The target is bL17, a protein of the large subunit of the bacterial ribosome: MRHQKHKYRIGNGPAHRVSLMKNLAIEVIDHGKIKTTVTKCKAIKPYVEKLITIAKEDTVANRRLAFKKLNNKEAVQKLFTDVAPKFKDRNGGYTRIMKMADARVGDNAPMAYIALVD

The starting design is a helical minibinder of 92 residues: PSEAEILAMMLDEAMKEKDPNRAVFILHEMFTGGDPEKIRLGREVLKKHKDDKELLQNIDDSLEDAIDMSALFDEDEMRTIYAIRKFVRSLQ

Computed backbone of the complex, before any changes:
Amino acid sequence: MRHQKHKYRIGNGPAHRVSLMKNLAIEVIDHGKIKTTVTKCKAIKPYVEKLITIAKEDTVANRRLAFKKLNNKEAVQKLFTDVAPKFKDRNGGYTRIMKMADARVGDNAPMAYIALVD
Amino acid sequence: PSEAEILAMMLDEAMKEKDPNRAVFILHEMFTGGDPEKIRLGREVLKKHKDDKELLQNIDDSLEDAIDMSALFDEDEMRTIYAIRKFVRSLQ
């Protein structure tokens, strides 16, 4: 009997696409900004901002929740100790997307920065 | 076996292996397109495992991450994600 799993090989499922984006969110936490496609910037913006909101209250429960989302201890540490304290007095709007002027010849992907607001 | 039955067996395997991301992938395949038999069987497999509350929560968490990143998905994909989450939450 032929095994049916190869017909439904994972590659483009919702969880897989989300998993690829988590690394970009970690880059924003680590370096304060990244350059990527507009679509990827739009995808990670609400995710990064939710993480910052969680991290404004440094509790064991919130550190566990952030780790569950990021699965990266170093990124969670930086989120709570370095990133979130900067936004103590701000409610939302922790990132900004800045679309690049045109146009990479070749692949046509529209590019942008996503950055933590100063 | 039918395509719906094959997907249901794969979902049951993912649930037994406690692999929430694989379960979400298979559930999305079963719920996409509105096929009543695929949806019925997907719901039956989830009900079979309803007492595994940690696994149901991990599936819910995976769906919530997808909702947070909704720009990755079109309207039909998002409708499917929301339908799955609604049913998973009804079991919690």

The site on the target begins with a loop bearing Tyr8, Ile10 and Gly13, which leads into a helix running from Pro14 through Arg17, Val18, Met21 and Lys22. Other helical stretches contribute Thr39, Lys42, Ala43, Tyr47, Lys50, Lys68 and Lys69, so the surface mixes hydrophobic side chains with plenty of positive charge. The binder meets it with its first, second, fourth and fifth helices and the loop between the last two.

However plausible they look, all the structures and binding effects here are computed, not measured. Each round changes the template, meaning the best design so far, and a variant takes over only if it is predicted to do better.

Consider Asn58His/Met69Ile first. Relative to the template, predicted affinity falls sharply, and no reliable bound structure emerges. In the template, Asn58 on the fourth helix hydrogen-bonds to the target's Lys68, while Met69 in the loop nestles among the target's Val18, Met21, Ala43 and Tyr47. A shorter, branched isoleucine may fit that pocket poorly, but either change could be responsible.

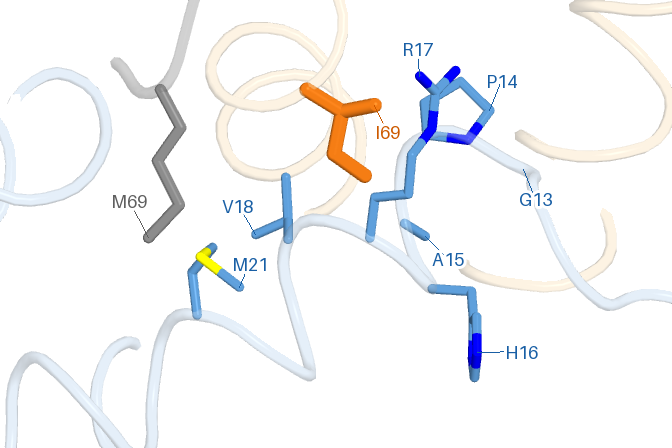
Met69Ile, with the variant laid onto the earlier design's pose, showing the old side chain in gray, the new one in orange and target residues, including Val18 and Met21, in blue. These views use one predicted model apiece and draw its polar contacts as dashes; the discussion ignores those that don't recur across predictions.

One would expect the Ile84Ala variant to bind more weakly than the template. Neither side chain at this fifth-helix position has a lasting contact with the target, and the binder's Phe25 even gains one with the target's Asn12. The contacts do not explain the loss, though the isoleucine may support the binder's own fold.

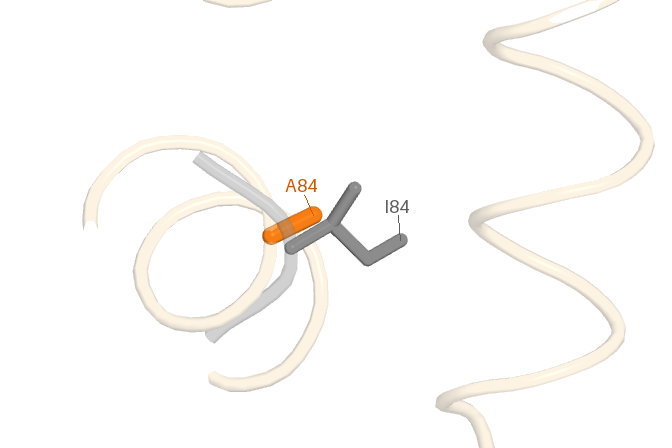
Ile84Ala, with no target residue near enough to be drawn.

Bearing Glu64Tyr, the binder is predicted to bind much less strongly. Glu64, on the fourth helix, forms a salt bridge with the target's Lys50, whereas the tyrosine variant cannot be placed with confidence. Exchanging a complementary charge for a bulky neutral ring is a plausible cause.

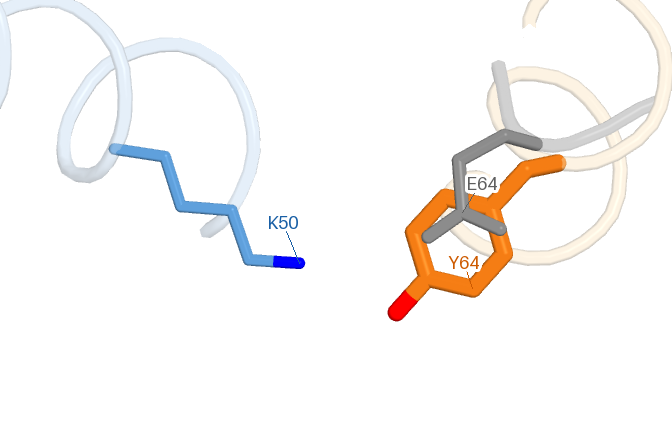
Glu64Tyr and the target's Lys50.

Now take Ala71Arg. Computed affinity drops steeply, again without a trustworthy model of the complex. Ala71 sits in the binder's loop, against the target's Lys42 and Ala43. Arginine probably needs more room than this spot offers, and it would bring a positive charge up to a lysine.

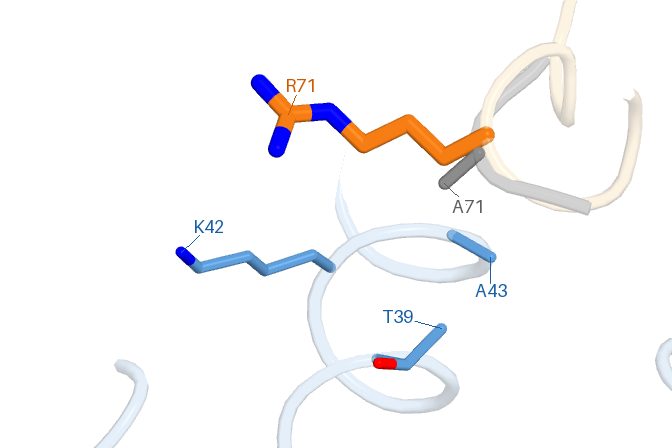
Ala71Arg beside the target's Thr39, Lys42 and Ala43.

The Leu7Phe/Ser62Ala variant would be expected to bind far more weakly. Leu7, on the first helix, leans on the target's Tyr8, and Ser62, on the fourth, only grazes the target's Ala15. The variant's position on the target is too uncertain to show whether the larger ring or the missing hydroxyl is the trouble.

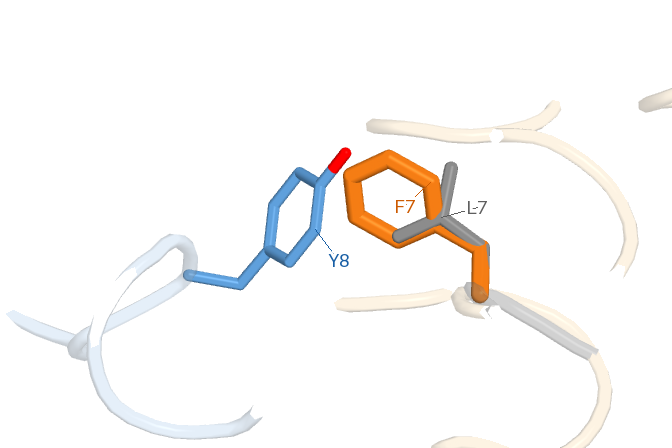
Leu7Phe near the target's Tyr8, with the variant laid onto the earlier design's pose.

With Gln57Phe/Glu64Gln, both on the fourth helix, the binder's modelled binding weakens. Position 57 only skims the target's Lys68 before and after, but neutral Gln64 gives up the salt bridge to Lys50. The binder's Asp61 also switches its salt bridge from Lys68 to Lys69, and its Asn21 loses touch with the target's Ala15. The result agrees with the tyrosine round in suggesting that charge helps at 64, although Phe57 may contribute. The starting design is still the template.

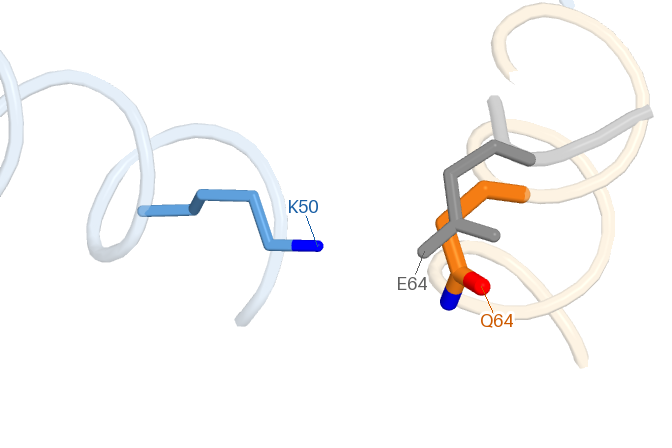
Glu64Gln and the target's Lys50.

Consider Phe25Gln, on the second helix. Predicted affinity rises greatly, and this variant becomes the template. The phenylalanine lay along the target's loop, touching Tyr8, Arg9, Ile10 and Gly13. Glutamine instead rests against Gly13 and Ala15 and hydrogen-bonds to the backbone of Ala15 and His16.

Those residues lie in the first turn of a target helix, where backbone NH groups have no partners within the helix. Glutamine's oxygen can cap them, which a phenyl ring cannot, and this probably explains much of the gain. The binder's Met10 and Glu29 also now meet the target's Ile10, and its Val24 meets Ala15.

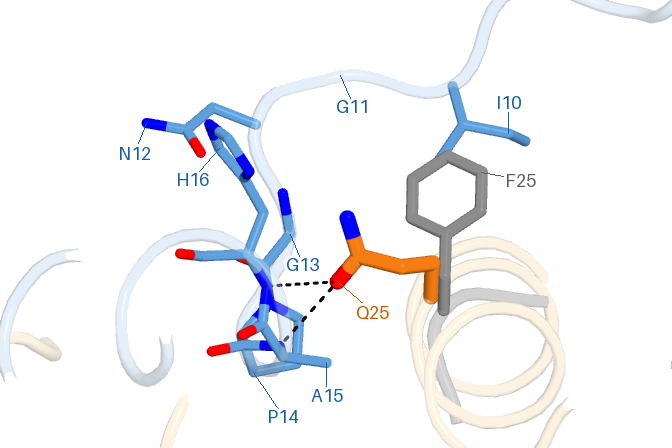
Phe25Gln with the target's residues from Ile10 to His16.

One would expect Gln25Asp/Lys47Glu to bind more tightly than this new template, and both changes are carried forward. Asp25 keeps the glutamine's contacts and backbone hydrogen bonds, while the binder's Leu72 regains a contact with the target's Val18 that it lost in the previous round. A negative charge generally suits the amino end of a helix. Position 47, on the binder's third helix, stays clear of the target, but reversing its charge could help at long range against so basic a partner. The credit cannot be divided between the two.

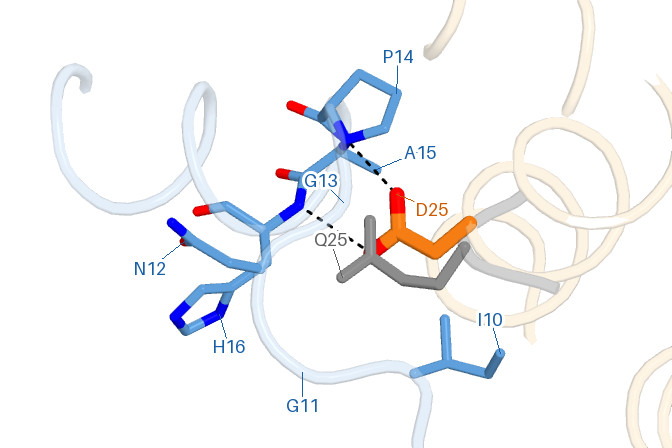
Gln25Asp with the target's residues from Ile10 to His16.

Bearing Asp25Ser/Glu29Leu on its second helix, the binder is computed to bind much less strongly. Leu29 touches the target's Ile10 just as the glutamate did. Ser25 also turns up against Ile10, with no hydrogen bonds to Ala15 or His16. Serine can cap helices, but here it may be too short to reach, which makes it the likelier cause.

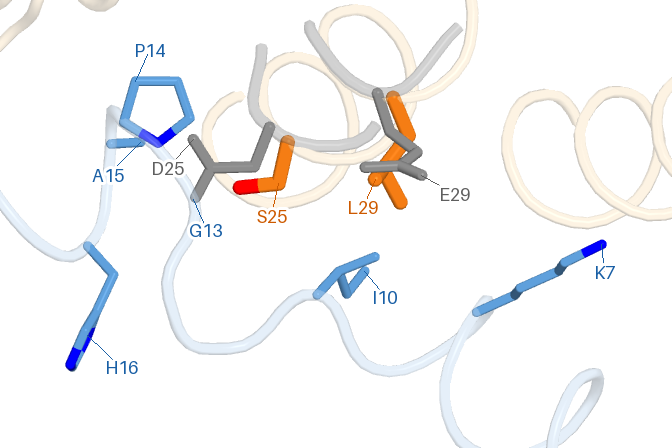
Asp25Ser/Glu29Leu near the target's Ile10, Gly13, Pro14, Ala15 and His16.

Next comes Asp25Ala alone. Predicted affinity is greatly lowered. Alanine cannot make the side-chain hydrogen bonds and only brushes the target's Ile10, Gly11, Gly13 and Pro14, while the binder's Val24 shifts from Ala15 to Pro14. This isolates the value of Asp25 and suggests that removing the phenylalanine's bulk is not enough: the position seems to need an acceptor that reaches the target's backbone.

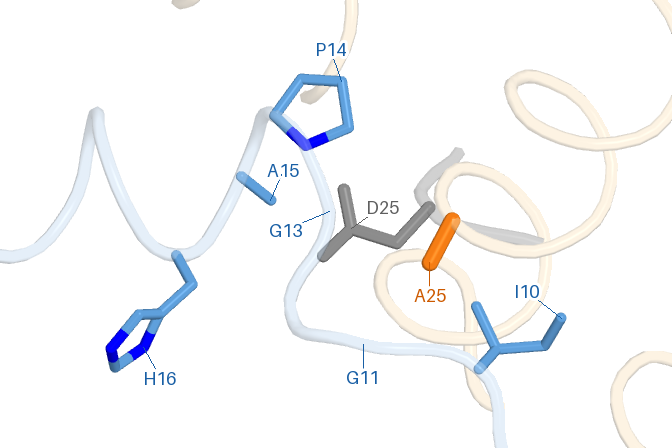
Asp25Ala near the target's Ile10, Gly11 and Gly13 through His16.

The Ile6Arg/Arg22Leu variant would be expected to bind about as tightly as the template, which stays in place. On the first helix, Arg6 gives up the isoleucine's contact with the target's Tyr8. On the second, Leu22 just reaches the target's Ile10, where the arginine had no persistent partner. Either these contacts matter little or their effects cancel.

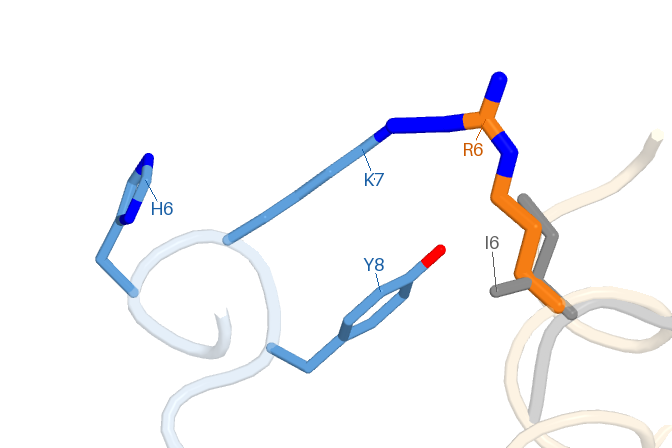
Ile6Arg near the target's His6, Lys7 and Tyr8.

With Asn21Asp/Asp65Trp, the binder's predicted grip is far weaker. Position 21, on the second helix, still touches the target's Ala15. On the fourth helix, however, Asp65 formed salt bridges with the target's Lys22 and Lys69, and tryptophan trades them for packing against Tyr47, Lys50, Leu51 and Lys69. The binder's Leu72 and Phe73 also come away from the target's Val18. The broad ring seems a poor exchange for the charge, though Asp21 may share the blame.

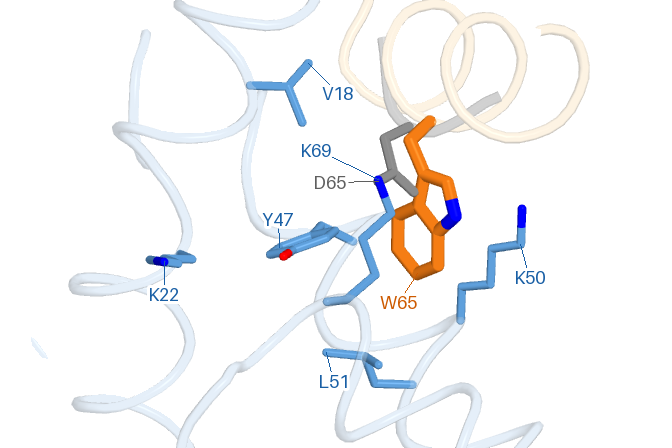
Asp65Trp among the target's Val18, Lys22, Tyr47, Lys50, Leu51 and Lys69.

Consider Ile6Pro. Computed affinity is essentially unchanged, and the template is kept. Both position 6 and the binder's Glu3 lose contact with the target's Tyr8, and proline tends to disrupt a helix besides. As with Arg6, this suggests that the start of the first helix contributes little.

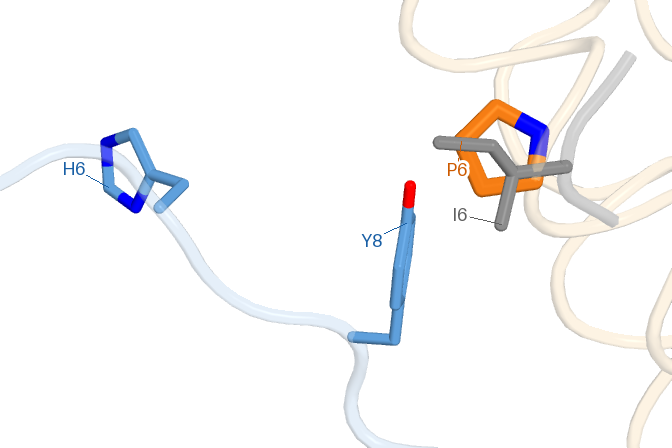
Ile6Pro near the target's His6 and Tyr8.

One would expect Leu72Asn/Glu77Lys to bind far more weakly, and the modelling finds no dependable arrangement for it. In the template's loop, Leu72 lies against the target's Val18, Met21 and Ala43, and its backbone hydrogen-bonds to Arg17. Glu77, on the fifth helix, forms a salt bridge with that same arginine. The pair of changes removes hydrophobic packing and turns an attraction into a likely repulsion, and this round cannot separate those effects.

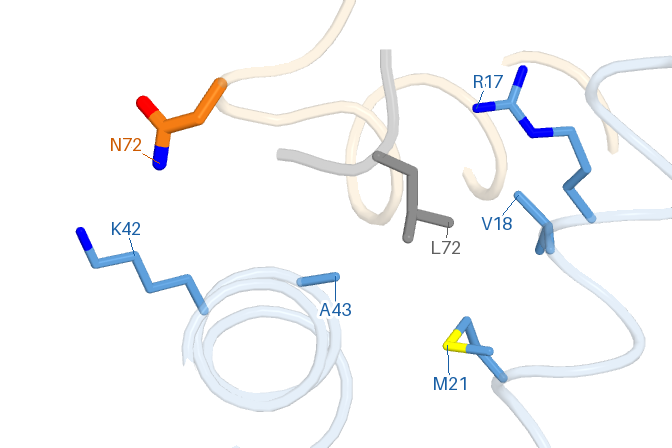
Leu72Asn near the target's Arg17, Val18, Met21, Lys42 and Ala43, with the variant laid onto the earlier design's pose.

Bearing Met10Thr/Met69Val, the binder is modelled as binding much less strongly. Met10, on the first helix, had only glancing contact with the target's Tyr8 and Ile10, which threonine loses. Val69 keeps Ala43 and Tyr47 but no longer reaches Val18 or Met21, and the binder's Leu72 and Phe73 lose Val18 too. An underfilled pocket is the natural reading, although Thr10 is not tested alone.

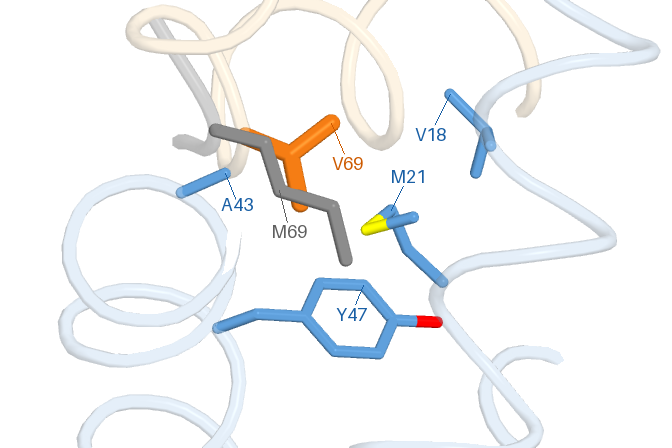
Met69Val among the target's Val18, Met21, Ala43 and Tyr47.

Take Arg22Lys, on the second helix. Predicted affinity is neither raised nor lowered to any real extent, so the template stands. The charge is preserved, and neither side chain engages the target consistently. A contact gained between the binder's Leu7 and the target's Tyr8 brings no evident benefit.

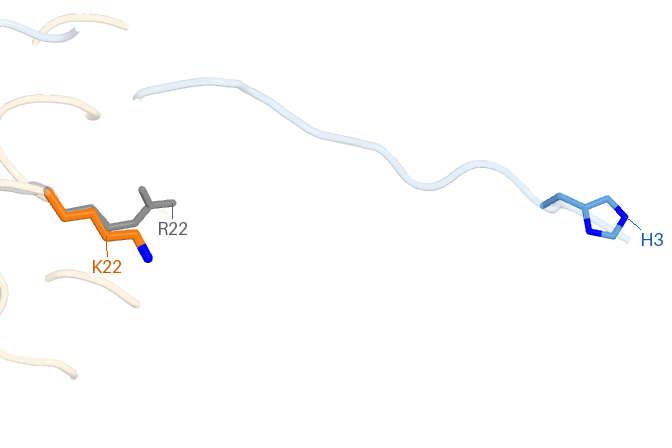
Arg22Lys and the target's His3.

The Val24Ile/Leu72Asp variant would be expected to bind about as tightly as the template, and it is not carried forward. Ile24, on the second helix, touches the target's Ala15 as valine did. Asp72 loses Val18 and Ala43 but keeps Met21 and the backbone hydrogen bond to Arg17, while gaining a contact with Thr39 and salt bridges to Arg17 and Lys40. The binder's Phe73 also picks up Met21.

Charge pairing may therefore make up for lost packing. Since position 72 can be polar in this variant, suspicion for the Leu72Asn/Glu77Lys result shifts toward Lys77, although neutral asparagine could not form these salt bridges either.

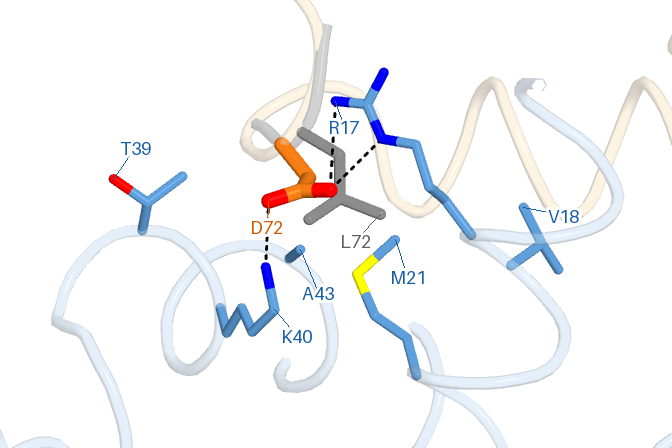
Leu72Asp among the target's Arg17, Val18, Met21, Thr39, Lys40 and Ala43.

With Met69Leu, the binder is predicted to bind far less strongly. Leucine touches every target residue that methionine did and adds Ile44. Around it, though, the binder's Ala71 loses Lys42, Leu72 loses Val18 and Ile81 loses Pro14, while Met10 gains Tyr8 and Asp68 gains Tyr47. A branched side chain may enter this pocket only by displacing its neighbors. That would fit the isoleucine and valine variants too, and here no second change clouds the result.

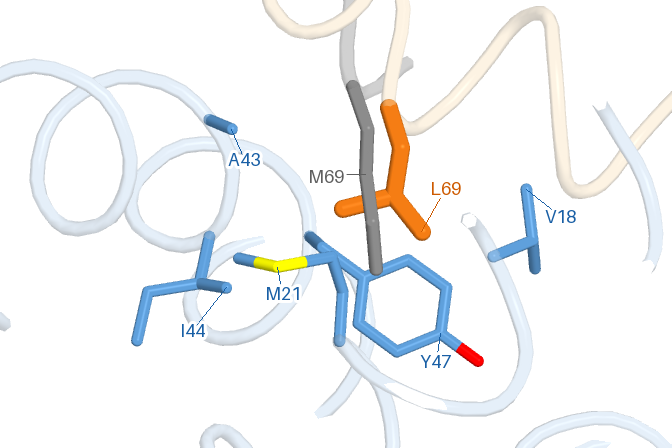
Met69Leu among the target's Val18, Met21, Ala43, Ile44 and Tyr47.

Consider Met9Lys, on the first helix. Computed affinity stays about level, and the template remains. Neither residue holds a contact with the target, and a new one between the binder's Glu3 and the target's His6 makes no apparent difference. Positive charge seems tolerable at this distance from the interface.

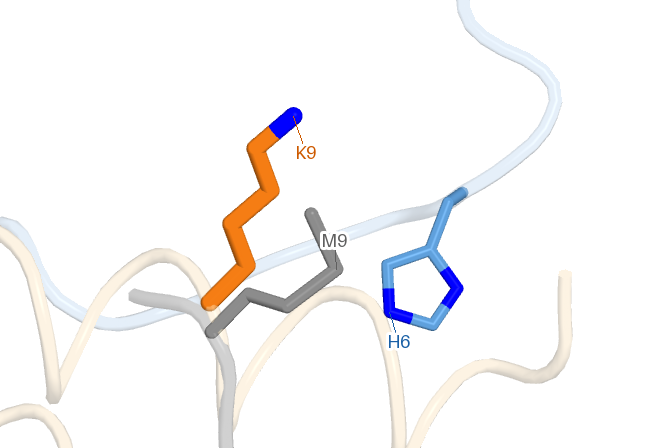
Met9Lys and the target's His6.

The best design overall is the one from the eighth round, which differs from the start by Phe25Asp/Lys47Glu. It is predicted to bind far better than the starting design, and its interface is modelled with confidence: PSEAEILAMMLDEAMKEKDPNRAVDILHEMFTGGDPEKIRLGREVLEKHKDDKELLQNIDDSLEDAIDMSALFDEDEMRTIYAIRKFVRSLQ

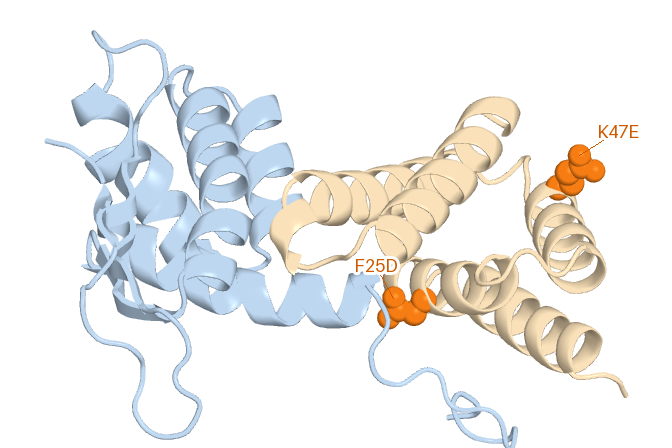
The whole final complex, with the target in pale blue, the binder in pale orange and the side chains that differ from the start as orange spheres.

For this target, the predictions favor a hydrogen-bond acceptor at binder position 25 that reaches the backbone of the target's Ala15 and His16. Aspartate and glutamine both serve, while the phenylalanine, alanine and serine designs fare much worse. They also favor a flexible, unbranched methionine at 69, in the pocket formed by the target's Val18, Met21, Ala43 and Tyr47. Beside it, position 71 is best left small. Position 72 can offer hydrophobic packing with leucine or, at least alongside Ile24, salt bridges with aspartate, while Phe73 covers the target's Pro14, Arg17 and Val18.

Around this core, the preferred designs answer the target's positive charges with acids: Asp61 for Lys68, Asp65 for Lys22 and Lys69, Asp68 for Lys50, and Glu77 for Arg17. Glu64 also looks worth keeping, though its salt bridge is seen in the starting model and not the final one. The predictions argue against branched side chains at 69, aromatic rings in place of the acids at 64 and 65, positive charge at 71 and probably 77, and trimming Ile84. Positions 6, 9 and 22 accept the changes tried with little predicted effect.